Biochemist: A phenylalanine on one of the target's helices offers its ring to the binder, with an aspartate right beside it. The target is a TetR family transcriptional regulator from Pseudonocardiaceae, with this sequence: MAPDAARRSDRSRRAILAAALELVETVGYAKLTIEAVAARAGVGKQTIYRWWPSKGPLLFDAFVELSAVGRAVRPWGDLGDDLKAELRDAIGELVERRFDQVCRVLVHEARTDLVTLLLTPRRVVMEQRLATAQRAGEIRGDVDVPAAVELLLGPVYHRWLLRTGPLTGTFSDTVVDLTLRALRG

The starting design is a 69-residue minibinder: SIEQLENTLRYLDNQIESNRERIEILRKSKEKGDPEAEDPIEYFKKRRAKFKEQYRETAEALEKAKRAQ

Predicted starting complex, target first:
Amino acid sequence: MAPDAARRSDRSRRAILAAALELVETVGYAKLTIEAVAARAGVGKQTIYRWWPSKGPLLFDAFVELSAVGRAVRPWGDLGDDLKAELRDAIGELVERRFDQVCRVLVHEARTDLVTLLLTPRRVVMEQRLATAQRAGEIRGDVDVPAAVELLLGPVYHRWLLRTGPLTGTFSDTVVDLTLRALRG
Amino acid sequence: SIEQLENTLRYLDNQIESNRERIEILRKSKEKGDPEAEDPIEYFKKRRAKFKEQYRETAEALEKAKRAQ
């Protein structure tokens, strides 16, 4: 019975998160309510409050569910390959329909602070990777690691936000190659 | 395996740091008067604490595995 209860609980949790994402797409974040999420998910409000005290944490879990960062644990190898994999994953995330639509809704509402919360794990993993490379002498010791991460992610987010060109692995691989030449030079 | 435990520690460290930064972003929103910022701060604090406990447990397992070699 415990495995069946856990499956029902997990199914309800996913339904609640899906409902929250659908509602953000249709009514935006400002107008989202726990009551509307409960109705859409077919649950009572108290079921939602068992997991989330308010719509903020609920949406943050829903946004985390959309994110690819932190789902796959992979060993680190060559620095260039690792960074290329991270940027290709970032592109895959950004072009995914629901992630794309939710993030654009948040940008439209001047809630880029919430978009930043969604994107934090990607920035952190890249900062950790570059900091490790720096300690190992693979990039210069005077490199400002947060700034280097901005050089890596910025062109991808710029192209995504302003639609200035296609988001391809070839593009992001080029960004990595150019950035590493600057960090090693 | 030792490699798997090391990879898990990197993942947990990412989660601990990501939730620290999320808390900081929300604290700035609270300073600007966002009444909705308080509940998410406590939520992410609890998540961070949970990941820190998992980190401690995994680090102990890694040390045991290294001593057994």

Structural biologist: It meets the target with two helices and the loop between them. Every structure here, and every gain, loss or lack of change, is computed rather than measured.

Biochemist: What does Arg22Ala do in the binder's first helix?

Structural biologist: It is predicted to be beneficial and becomes the baseline. The arginine lies against target Leu117 and Pro121 and hydrogen-bonds to the Leu117 backbone, whereas alanine keeps only the Leu117 packing. Elsewhere, binder Tyr11 picks up target Arg71, but other contacts go, including binder Glu36's hydrogen bond to target Tyr29. The contacts don't explain the gain, though a long, charged side chain may be costly on this nonpolar patch.

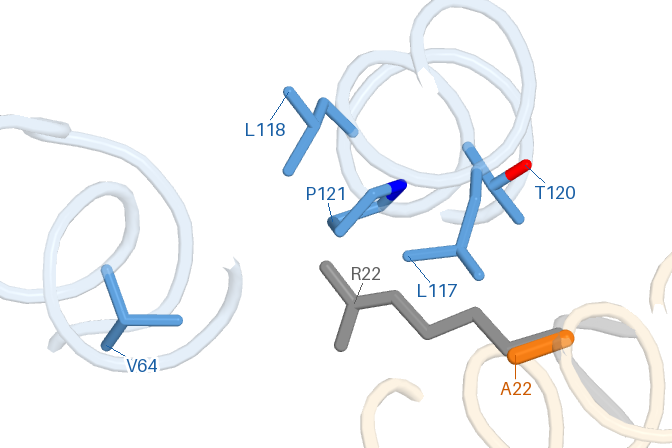
Arg22Ala, with the old side chain in gray, the new one in orange and target residues, including Leu117 and Pro121, in blue. Dashes in these pictures mark polar contacts in a single prediction; the text goes by what most predictions agree on, which may be fewer bonds.

Biochemist: And Glu21Arg, next door?

Structural biologist: Predicted affinity is higher, so this mutant is the new baseline. Glutamate forms a salt bridge with target Arg123 but sits close to the like charge of target Glu127. Arginine pairs with Glu127 instead, keeps the contact with target Thr120 and adds Val124. Trading repulsion for attraction probably helps, even though binder Asp13 loses its hydrogen bond to target Gln128.

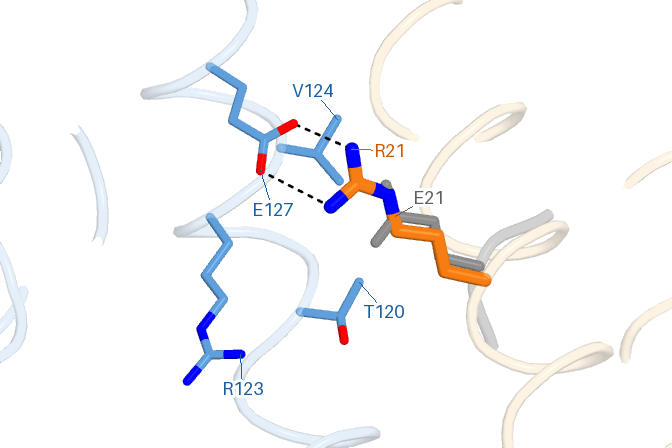
Glu21Arg with target Thr120, Arg123, Val124 and Glu127.

Biochemist: What about Arg21Val?

Structural biologist: The calculation disfavors it, and arginine stays. Valine still touches target Thr120 but gives up Val124 and the salt bridge to Glu127, which suggests that reach and charge matter here.

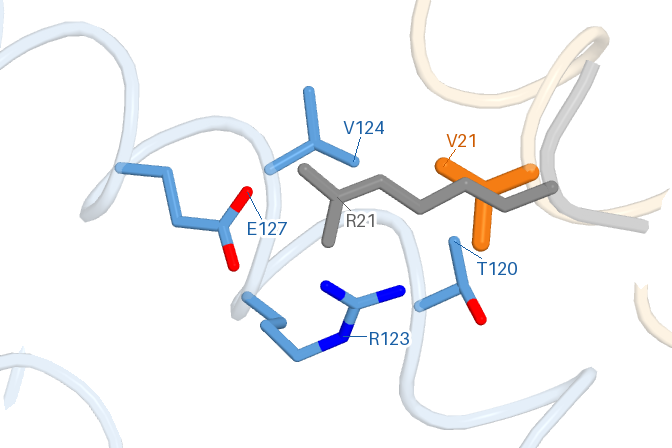
Arg21Val with target Thr120, Arg123, Val124 and Glu127.

Biochemist: How does Asp39Leu fare, in the second helix?

Structural biologist: It is predicted to be deleterious and is dropped. Aspartate rests against target Pro53, which leucine only grazes. A hydrophobic side chain may be left with little to bury itself against.

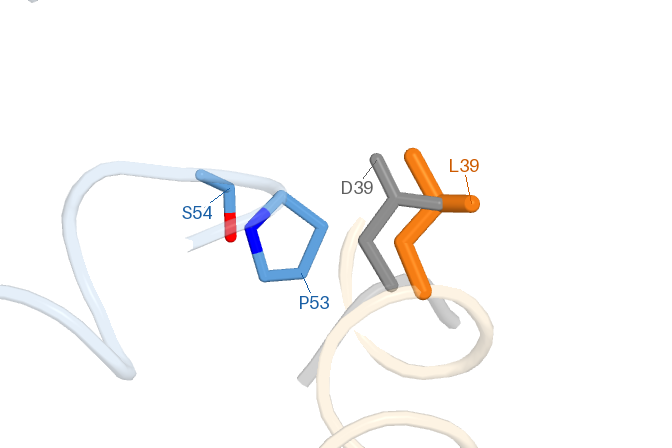
Asp39Leu beside target Pro53 and Ser54.

Biochemist: And Ser18Thr, in the first helix?

Structural biologist: The prediction is neutral, so serine remains. Both side chains sit against target Pro121. Binder Tyr11 gains a hydrogen bond to the backbone of target Gly70, while binder Ala22 and Leu26 lose touch with target Leu117, and these shifts may cancel.

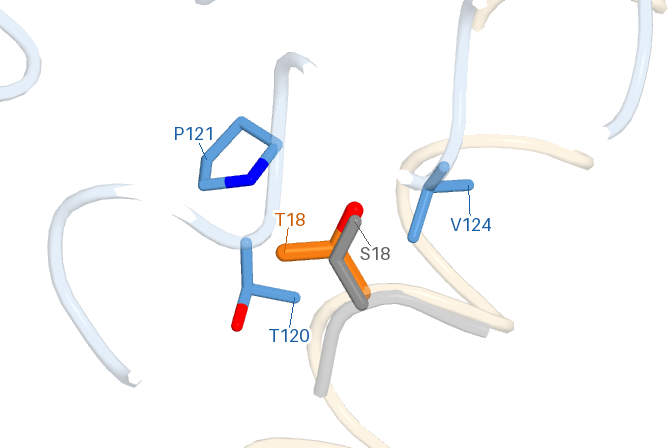
Ser18Thr with target Thr120, Pro121 and Val124.

Biochemist: What happens with Tyr43Trp?

Structural biologist: Predicted affinity is about the same, and the baseline keeps tyrosine. From the second helix, tyrosine contacts target Trp52, Pro53 and Pro57 and hydrogen-bonds to Asp61. Tryptophan extends that packing to target Phe60 and Asp61, and hydrogen-bonds to the backbone of target Trp51 instead. The broader footprint brings no evident advantage.

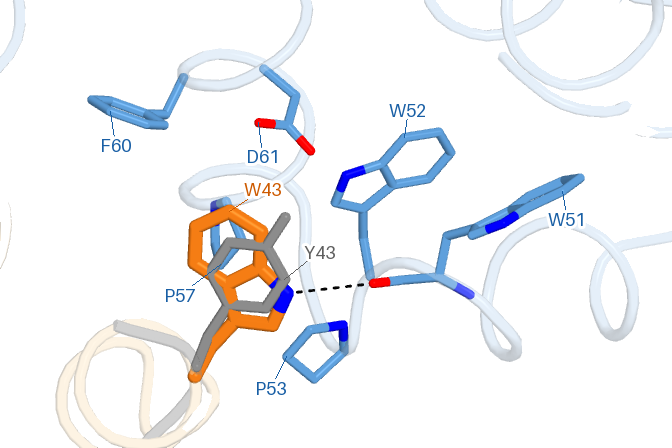
Tyr43Trp among target Trp51, Trp52, Pro53, Pro57, Phe60 and Asp61.

Biochemist: Back in the first helix, what does Arg21Ile do?

Structural biologist: By the model, this mutant is less likely to bind, so it is set aside. Like valine, isoleucine holds target Thr120 but loses Val124 and Glu127. A branched hydrocarbon apparently cannot stand in for arginine's long, positively charged side chain.

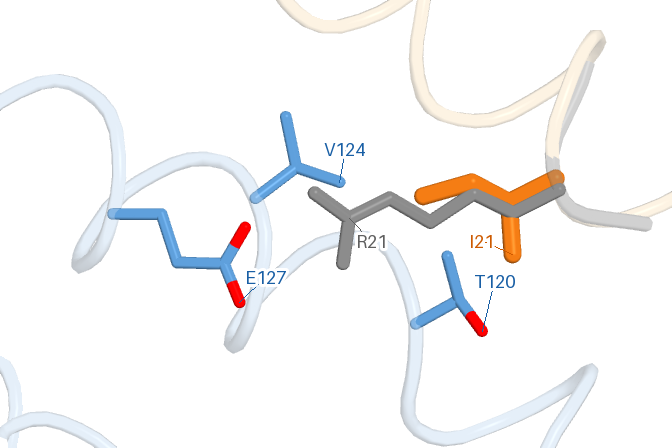
Arg21Ile with target Thr120, Val124 and Glu127.

Biochemist: And Glu3Gln, near the binder's amino terminus?

Structural biologist: It is predicted to be neutral and isn't kept. Glutamate leans on Pro75 in a target loop, while glutamine only brushes it, so that contact seems to contribute little.

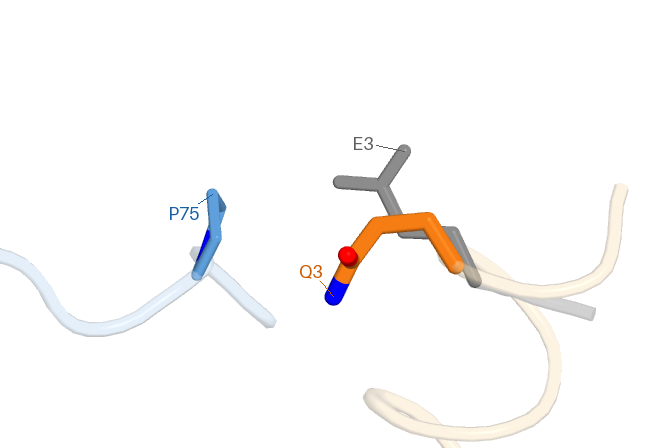
Glu3Gln beside target Pro75.

Biochemist: What about Pro40Phe, in the second helix?

Structural biologist: This substitution is favored by the calculation and joins the baseline. Proline at this stage touches only target Pro57. Phenylalanine also reaches target Gly56, Phe60 and Leu117, so its ring plausibly fills a nonpolar space between target helices. Nearby, binder Glu36 gains packing against target Lys55, and binder Tyr43 loses target Pro53.

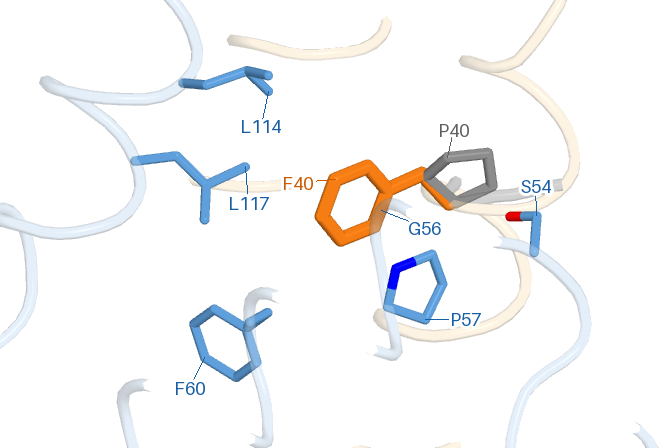
Pro40Phe among target Gly56, Pro57, Phe60, Leu114 and Leu117.

Biochemist: And Phe44Glu, a turn further along?

Structural biologist: It is predicted to be tolerated, without a gain, so phenylalanine stays. The ring lies against target Phe60 and Leu117, whereas glutamate scarcely reaches Phe60. Binder Ile25 also loses target Leu117, while binder Tyr43 gains packing against target Pro53 and Asp61. The contacts don't clearly explain why losing the ring costs so little.

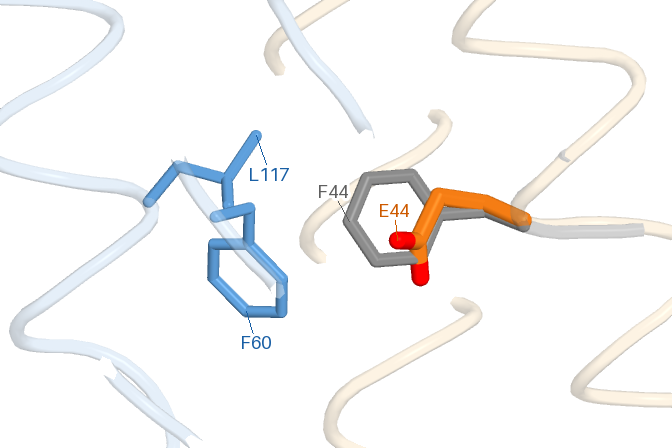
Phe44Glu with target Phe60 and Leu117.

Biochemist: What does Glu3Asn give?

Structural biologist: Predicted affinity is essentially unchanged, and the baseline stands. Glutamate now only skims target Pro75, and asparagine makes no lasting contact with the target. As with glutamine, this fits a position at the fringe of the interface.

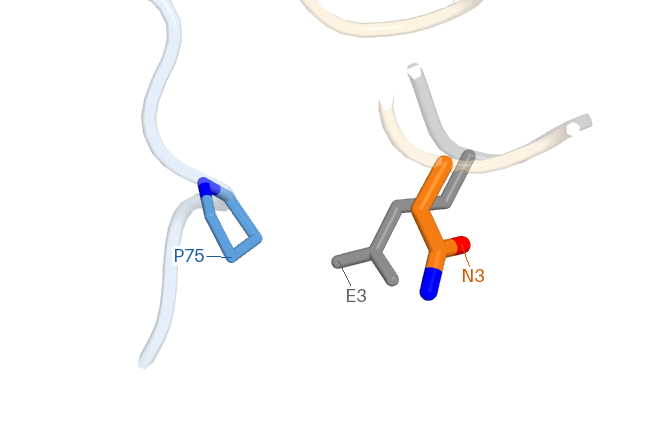
Glu3Asn with target Pro75.

Biochemist: How about Arg47Lys, in the second helix?

Structural biologist: The calculation has no clear preference, and arginine is retained. It lies against target Phe60, while lysine forms a salt bridge with target Asp61 instead. That looks like an even exchange, although binder Asp13 also regains its hydrogen bond to target Gln128.

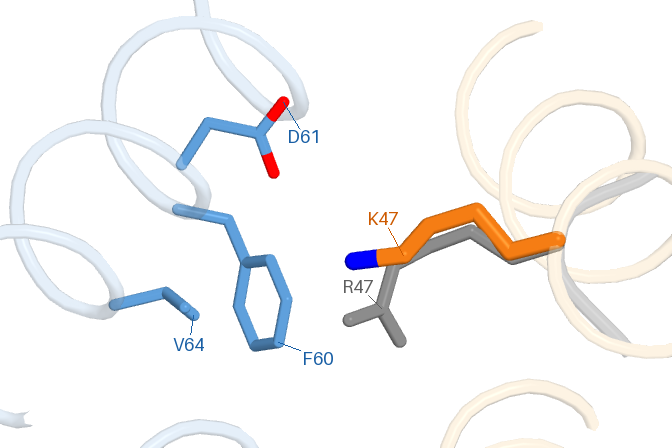
Arg47Lys with target Phe60, Asp61 and Val64.

Biochemist: And Asp34Glu, in the binder's loop?

Structural biologist: Its predicted effect is neutral, so it isn't carried forward. Either acid pairs with target Arg111, and glutamate avoids the nearby like charge of target Asp113. Binder Glu36 trades its packing against target Lys55 for bonds to target Gly56 and Arg111, and binder Phe40 adds target Leu114. The contacts don't show why this yields no benefit.

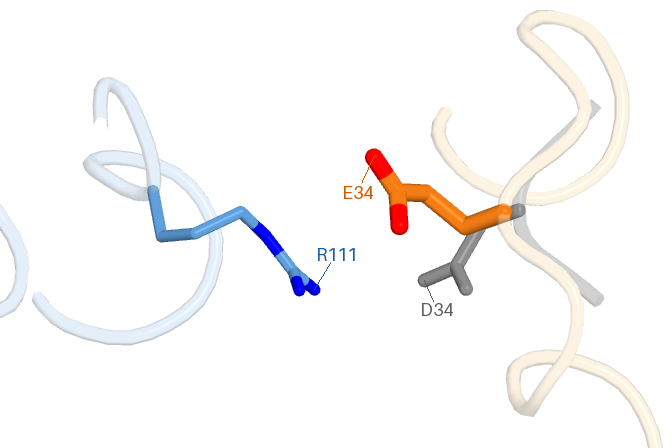
Asp34Glu beside target Arg111.

Biochemist: What does Asp39Gln do?

Structural biologist: By the model, this mutant is about as likely to bind as the baseline, which keeps aspartate. Glutamine makes only glancing contact with target Pro53 and Ser54. Since leucine also loosens the Pro53 contact and is disfavored, polarity may matter more here than that packing or the negative charge.

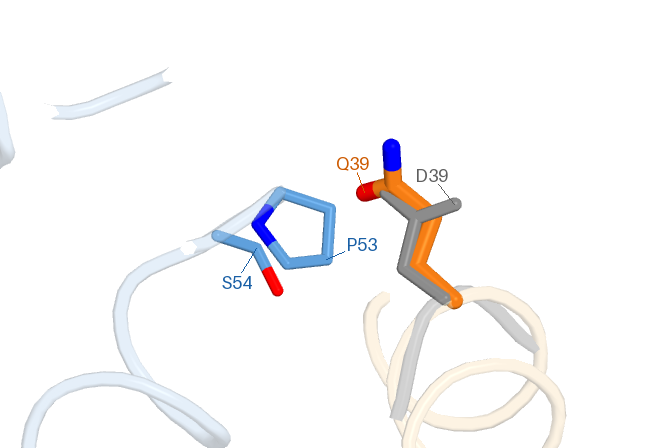
Asp39Gln beside target Pro53 and Ser54.

Biochemist: And Glu36Gln, early in the second helix?

Structural biologist: It is predicted to make little difference, and glutamate remains. The acid hydrogen-bonds to target Tyr29 and forms a salt bridge with target Lys55, while glutamine hardly touches either. Such polar pairs may earn little when water competes for them.

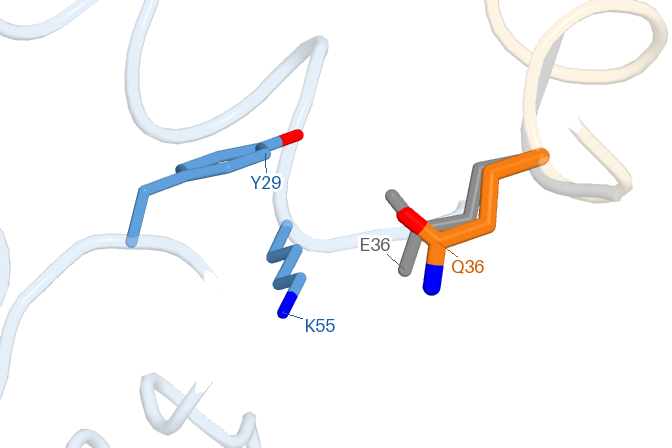
Glu36Gln with target Tyr29 and Lys55.

Biochemist: Which design comes out best overall?

Structural biologist: Glu21Arg/Arg22Ala/Pro40Phe, which the calculation favors over the start by a large margin, with a confidently predicted interface. Its sequence is: SIEQLENTLRYLDNQIESNRRAIEILRKSKEKGDPEAEDFIEYFKKRRAKFKEQYRETAEALEKAKRAQ

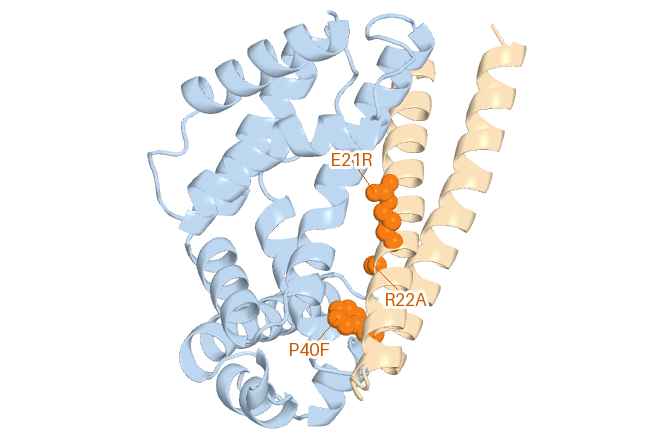
The whole final complex, with the target in pale blue, the binder in pale orange and the side chains from Glu21Arg/Arg22Ala/Pro40Phe as orange spheres.

Biochemist: So what does this target want from a binder?

Structural biologist: The predictions favor a long, positive side chain at binder position 21 to reach target Glu127, a small one at 22 against target Leu117, and an aromatic ring at 40 spanning target Pro57, Phe60 and Leu117. Binder Ile25, Leu26 and Phe44 also gather around target Leu117, though Phe44 can be replaced, and either tyrosine or tryptophan serves at binder position 43. Binder Asn7, Arg10 and Tyr11 line the target loop from Val73 to Trp76, and binder Asn14 hydrogen-bonds to the backbone of target Pro121, but no substitution tests those.

The predictions argue against glutamate, valine or isoleucine at binder position 21, arginine at 22, and leucine at 39, where a polar side chain does better. Conservative substitutions at binder positions 3, 18, 34, 36 and 47 leave predicted affinity about where it is.